Designing an antibody against an ABM domain-containing protein

The target, an ABM domain-containing protein from Agaricales: MGGFEDVPAQTKSGRVITVATLKINPGKEAYFEELITTTKNHALSDKEPGTFTYRTTRVLDKNGKPTGEYIIFEEYAGKAGFQEHAAQPPLQAIMAEKDVIASINLEFADEF

The starting antibody Fv, numbered sequentially along each chain: VH: EVQLQESGPGLVKPSETLSLTCTVSGDSSSANHRNWIRQPPGRALEWMGYILHSGSTYYSLSLRSRITISRDTSKNQYSLRLSSVTAADTAMYYCALLVVTIRAMDYWGQGTTVTVSS VL: DIVLTQSPSSLSASVGDRVTITCRASESSSEFFVPIHHWFQQKPGKAPKLLIYLTDRLESGVPSRFSGSGSGTDFTLTISSLQPEDFATYYCQQVYGNLVTFGQGTKLEIK

Computed backbone of the complex, before any changes:
């Protein structure tokens, strides 16, 4: 499991790109989509000036049907922007849910 | 407008179960956490626990062995049961919503007094 | 378990005074969770009312004489010029993951 402490201190672009892959427990997808949409709207508001990108996506199978997995594409003003986002109430509420998210993987990337 | 109202018996005998219901009305997010808080006379507020939209419950350590919070989504209600009550459970009981966008209890019921007495 | 200790437990003050109430949280750490702090006002016979959320943000309808500040484990509520309607009990609160904790309260009385 990728941890929040693994966020890079520096990147060549000056921004931190985060790709979060989430598997949601069966039957909890609609509730998760409500929670992550609240998080997205907050992240893209003037309350999070260090968040530049927050795109919520459903993973599709070969037939174009949702799998119950999600990828969230995120972009922040460096490590500080990521840490400020992680501390915000909507995300804290998602992380407090024990029976919604089955697994989370975080990848950190630098745009070239 | 979001409104909460506590209801239930105001008098409970020792060793029995305290049972209260909170009716939630108005436009509220399904994600807001549904809490119970109590306050013994002249004492501090004590958080008891909450229930999530998912049905998951979280309780204070001191009450965990005696408390059950449940919800009835068809009636916009959630309930508190506290077993094996004593005089120490005499208090004002509040229901409250913790609003997830700020993680703060912005909406409270007016409270209902429960007295534990023979 | 999280412990919130308010100081003072009670206070007598006059209209026009500047009042400061402090809240100290026990230290905690988590991979994911960050402690979130709020202040509530409670008048006799009434439910608590949210005053300050997220450490320093005024709730709608709260007079600007109220302010909050803090970092780490130390948080303060300040009333810049006390008014007669401000005599009440004040509670700090922490939300940390799935846990909610209230401080023991500070009773503010008229002198």

All structures and binding outcomes here are computer predictions, not measurements.

Problem: What follows from heavy-chain swaps S to N at position 54 and Y to Q at position 58?

Solution: The predicted effect is strongly negative. Heavy S54 only grazes the target, whereas heavy Y58 lies against target K98 and hydrogen-bonds to its backbone. Losing that ring may matter, but the variant has no reliable pose to inspect. The start remains the working design, the basis for each variant and comparison, replaced only after a positive result.

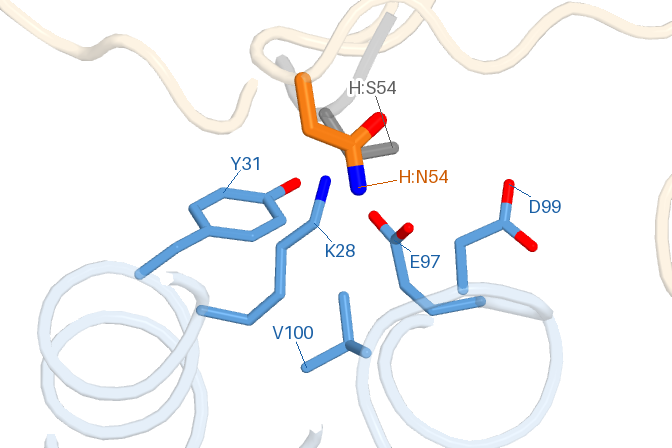
Heavy S to N at position 54, overlaid on the earlier pose, with the old side chain gray, the new orange, and target K28, Y31 and E97 blue. Throughout, dashed lines are the polar contacts of just the one model drawn; only those that persist from model to model count as bonds in the text.

Problem: What about heavy A to I at position 31 and R to P at position 103?

Solution: The prediction is sharply negative, with no dependable pose. Heavy A31 makes little contact, but heavy R103 rests on target P89, Q92 and A93. Proline may sacrifice that packing and distort the loop.

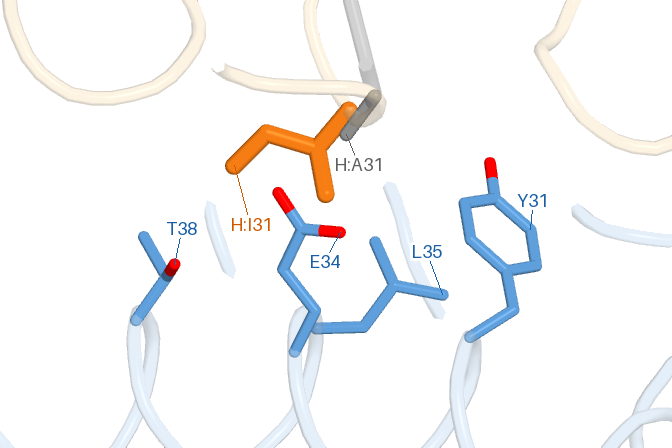
Heavy A to I at position 31, with target Y31, E34 and L35.

Problem: How do light F to R at position 33 and V to N at position 34 fare?

Solution: A large negative effect is predicted. Light F33 covers target M95 and A96, while light V34 meets target A87 and Q92. Polar replacements probably suit this largely nonpolar surface poorly, though their placement is uncertain.

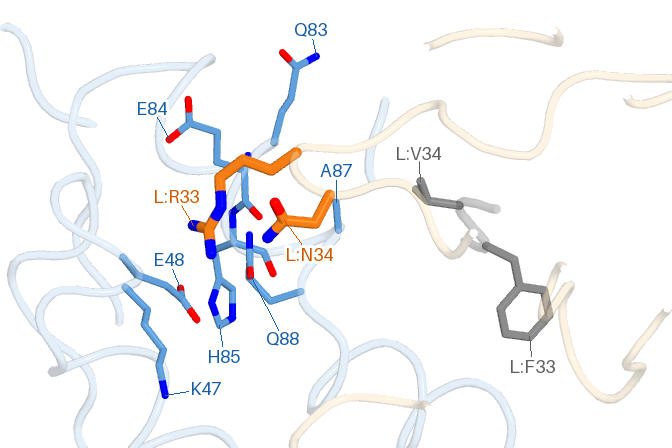
Light F to R at position 33 and V to N at position 34, overlaid on the earlier pose near target Q83, A87 and Q88.

Problem: What comes of heavy A to V at position 31 with light G to E at position 97?

Solution: The predicted effect is positive. Both original residues only brush the target. Heavy V31 now packs against target E34 and L35, while light E97 meets target A96 and forms a salt bridge with target K98. The added bulk, the paired charges or both could explain the gain. Both swaps enter the working design.

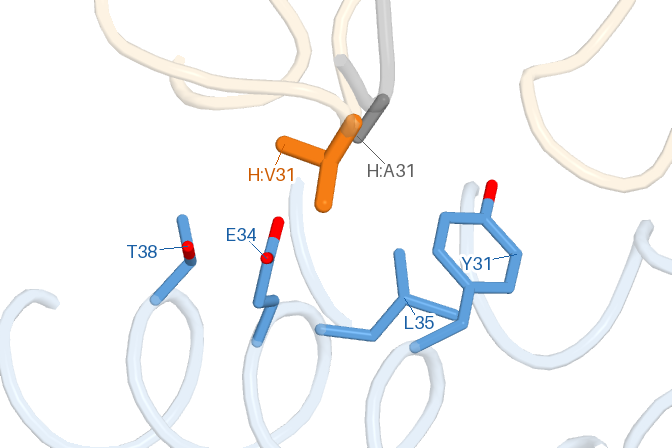
Heavy A to V at position 31, with target E34 and L35.

Problem: What if light E to G at position 97 accompanies light V to L at position 100?

Solution: The prediction is negative. Restoring glycine removes the salt bridge to target K98, and light F32 loses target L91. Neither residue at light position 100 makes lasting contact, so the missing glutamate is the likelier cause.

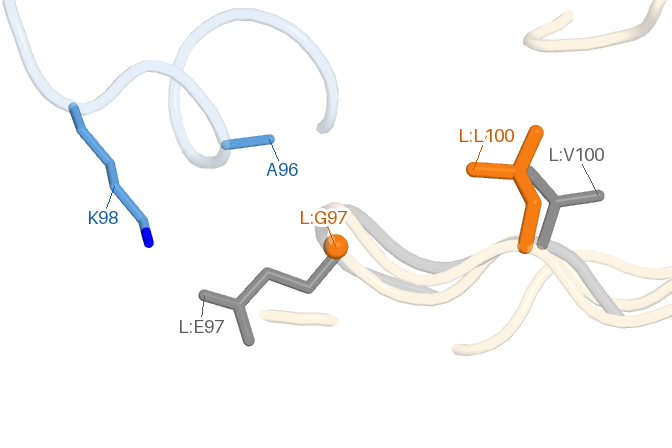
Light E to G at position 97 and V to L at position 100, with target A96 and K98.

Problem: How does heavy T to M at position 101 combine with light F to M at position 32?

Solution: Their predicted effect is strongly negative, and no trustworthy pose emerges. Heavy T101 only skims the target, but light F32 nestles among target F4, A86, L91, Q92 and M95. Flexible methionine may substitute poorly for that flat ring.

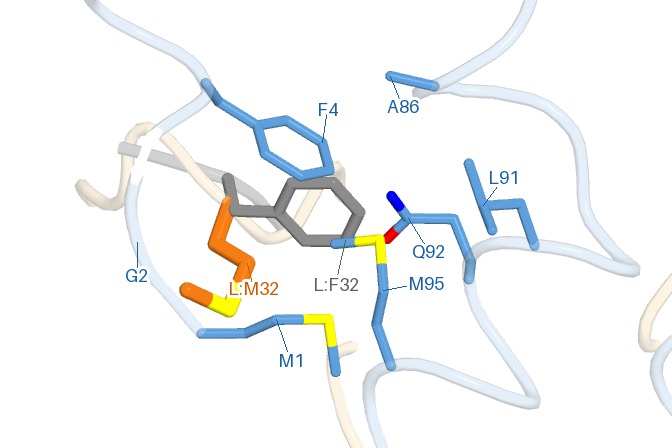
Light F to M at position 32, with target F4, L91 and M95.

Problem: What happens with heavy Y to F at position 58 and R to K at position 103?

Solution: The model gives a large negative effect. Heavy Y58, against target K98, loses its hydroxyl, and heavy R103, against target P89, Q92 and A93, loses its guanidinium group. Without a reliable new pose, the contacts do not explain why such conservative swaps cost so much.

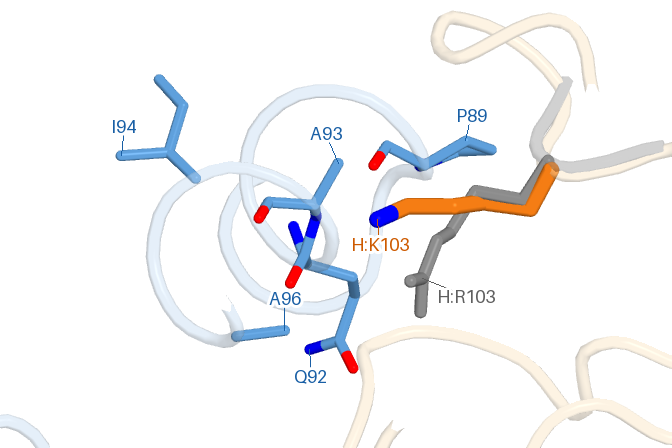
Heavy R to K at position 103, overlaid on the earlier pose near target P89, Q92 and A93.

Problem: What do light F to M at position 32 and N to K at position 98 do?

Solution: Their modelled effect is sharply negative. Light M32 keeps the backbone hydrogen bond to target Q92 but loses packing against target F4, A86 and L91. At light position 98, a hydrogen bond to the backbone of target A96 gives way to a positive charge near target K98, suggesting repulsion.

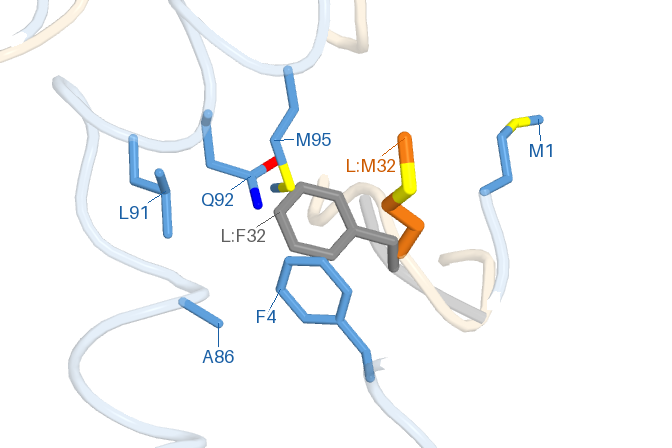
Light F to M at position 32, with target M1, Q92 and M95.

Problem: What results from heavy S to N at position 54 and T to F at position 101?

Solution: The prediction is strongly negative, with the pose unresolved. Heavy S54 sits against target Y31 in the working design, and heavy T101 grazes target T38, H42, P89 and P90. Either site may lack room for a larger side chain.

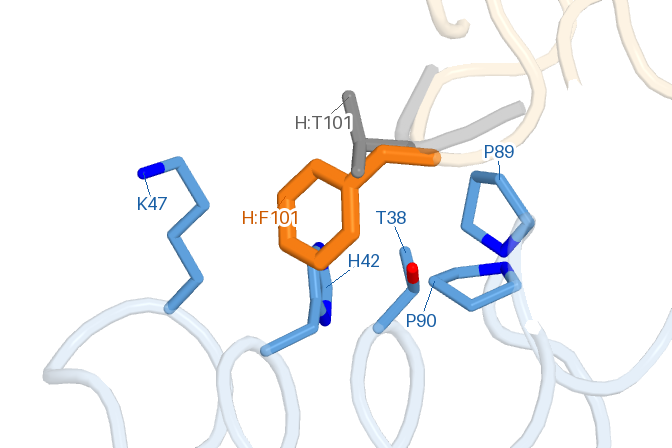
Heavy T to F at position 101, overlaid on the earlier pose near target T38, H42 and P90.

Problem: How about light F to G at position 33 and R to S at position 57?

Solution: A large negative effect is computed. Glycine gives up the ring's packing on target M95 and A96, and neighboring light F32 loses its hydrogen bond to target Q92. Light position 57 has no lasting contact either way, so a loosened loop around position 33 seems the likelier explanation.

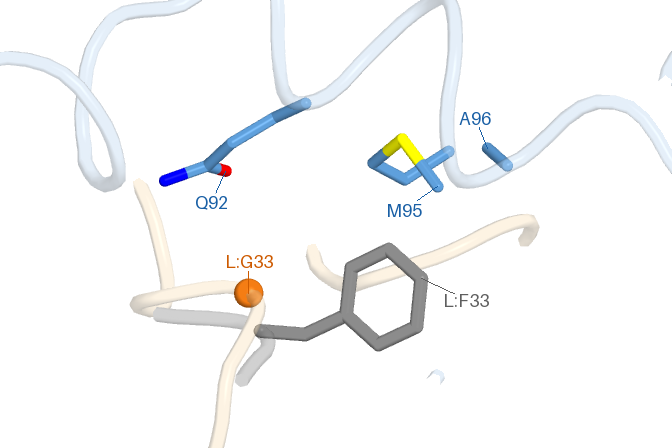
Light F to G at position 33, with target Q92, M95 and A96.

Problem: What if heavy T to V at position 101 joins light F to D at position 33?

Solution: The predicted effect is steeply negative, leaving no credible pose. Valine roughly preserves the shape of the lightly engaged heavy T101. Aspartate replaces a ring resting on target M95 and A96, where burying a charge is probably costly.

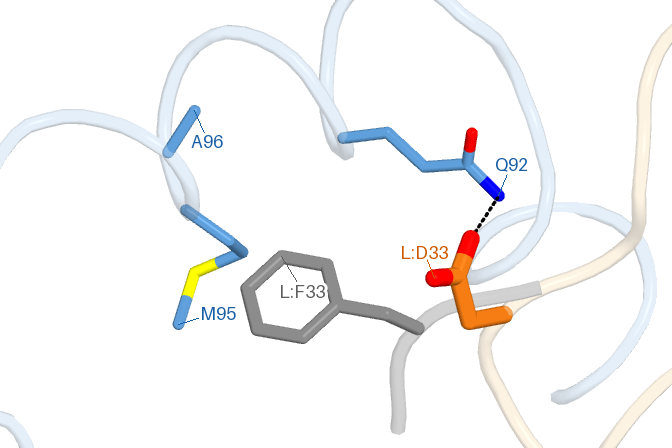
Light F to D at position 33, with target M95 and A96.

Problem: What follows from heavy R to L at position 103 with light V to W at position 100?

Solution: The prediction is strongly negative. Leucine keeps arginine's packing partners, and light position 100 still makes no stable contact. However, heavy S56 loses its hydrogen bond to target D99, and light F32 leaves target F4. Either swap may shift the interface indirectly.

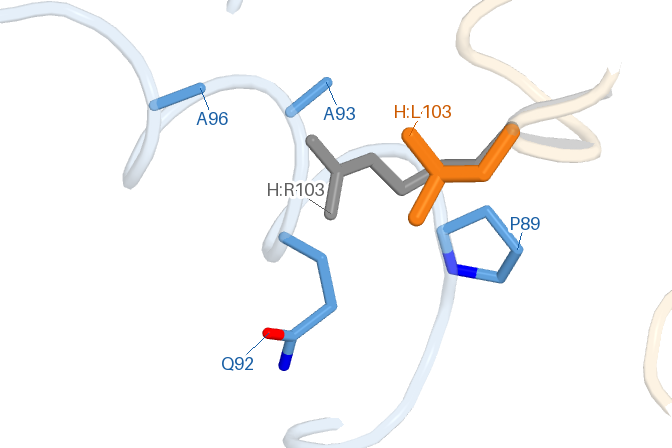
Heavy R to L at position 103, with target P89, Q92 and A93.

Problem: And heavy R to L at position 103 with light F to Q at position 32?

Solution: Here the predicted effect is negative. Heavy L103 retains target P89 and Q92 but loses A93. Light Q32 hydrogen-bonds to the backbone of target M1, which may not repay the ring's lost packing. The bond from heavy S56 to target D99 again disappears.

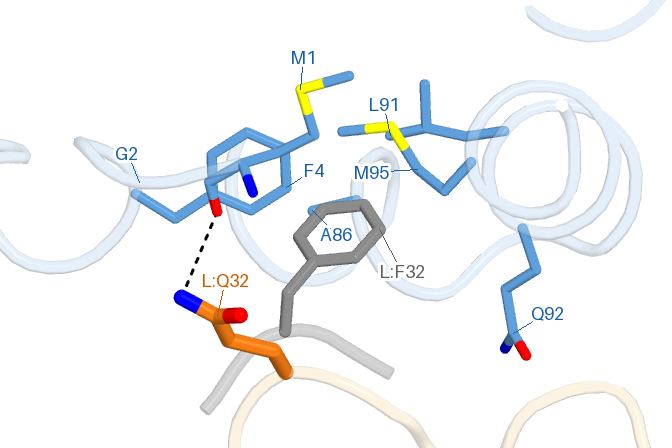
Light F to Q at position 32, with target M1, F4 and M95.

Problem: How do heavy H to M at position 53 and light L to V at position 54 fare?

Solution: The model returns a large negative effect and no dependable pose. Heavy H53 leans on target Y31, and light L54 on target P89. Removing one's ring or shortening the other could undo that fit.

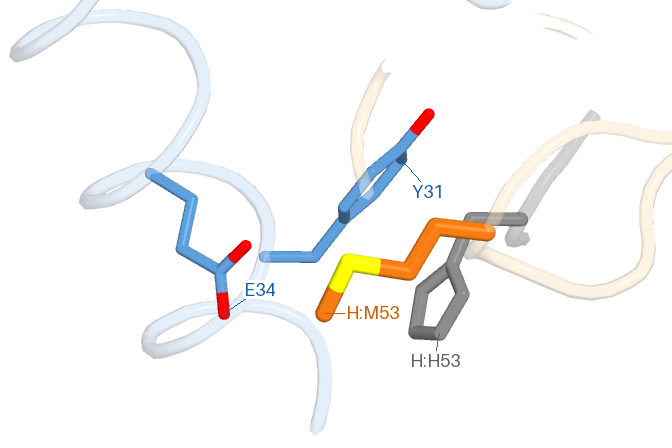
Heavy H to M at position 53, with target Y31 and E34.

Problem: What about heavy S to N at position 54 with light F to L at position 32?

Solution: The prediction is sharply negative, and the pose uncertain. Asparagine may crowd target Y31, while leucine, though hydrophobic, may not match the ring's coverage of target F4 and M95.

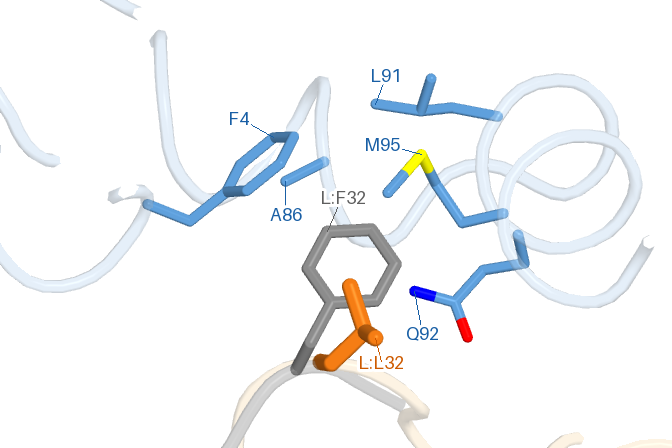
Light F to L at position 32, overlaid on the earlier pose near target F4, L91 and M95.

Problem: What comes of heavy V to T at position 99 with light I to F at position 36?

Solution: A positive effect is predicted. Light I36 packs against target P89, whereas light F36 also reaches target Q92. Light F32 loses target L91, but light E31 no longer sits near the like-charged target E5. Heavy position 99 has no lasting contact before or after, so the broader ring is a plausible but unproven cause. The working design takes both swaps.

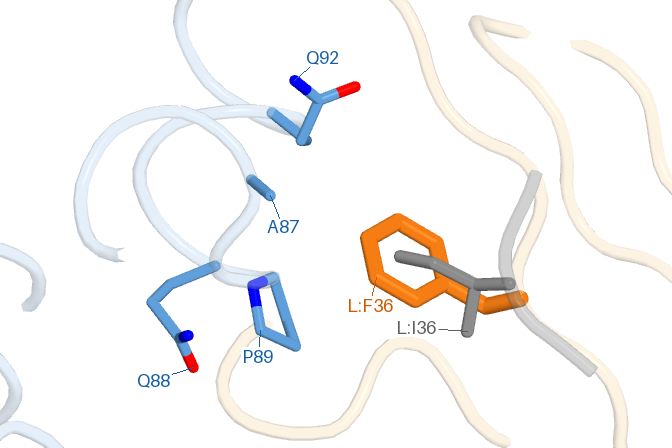
Light I to F at position 36, with target P89 and Q92.

Problem: What happens with heavy L to R at position 52 and light F to P at position 32?

Solution: The predicted effect is strongly negative, without a reliable pose. Heavy L52 rests against target E97, which arginine could in principle pair with. Proline, however, removes the aromatic ring of light F32 and may bend the backbone that bonds to target Q92.

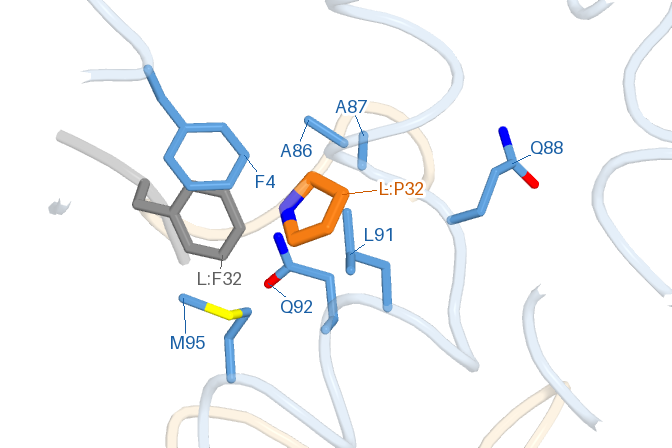
Light F to P at position 32, overlaid on the earlier pose near target F4, Q92 and M95.

The best design carries heavy V31 and T99 with light F36 and E97, and their combined predicted effect relative to the start is strongly positive.

Its sequence: VH: EVQLQESGPGLVKPSETLSLTCTVSGDSSSVNHRNWIRQPPGRALEWMGYILHSGSTYYSLSLRSRITISRDTSKNQYSLRLSSVTAADTAMYYCALLTVTIRAMDYWGQGTTVTVSS VL: DIVLTQSPSSLSASVGDRVTITCRASESSSEFFVPFHHWFQQKPGKAPKLLIYLTDRLESGVPSRFSGSGSGTDFTLTISSLQPEDFATYYCQQVYENLVTFGQGTKLEIK

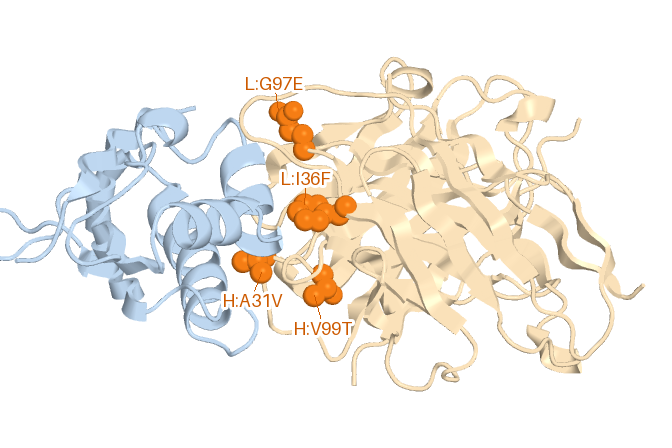
The final complex, with the target pale blue, the binder pale orange and the changed side chains as orange spheres.

The predictions favor aromatic rings at light positions 32, 33 and 36, covering the target's N-terminus and its helix from P89 to A96, with light F32 and V34 bonding through their backbones to target Q92. Near target A96 and K98, they favor acidic light E97 beside neutral, hydrogen-bonding light N98. On the heavy chain, the favored design places compact V31 against target E34 and L35, H53 and small S54 against target Y31, Y58 at target K98, and long R103 along the helix. They disfavor variants that strip the light-chain rings, put positive charge beside target K98, or introduce proline at contact positions. Because the swaps come in pairs, each single-position preference remains an inference.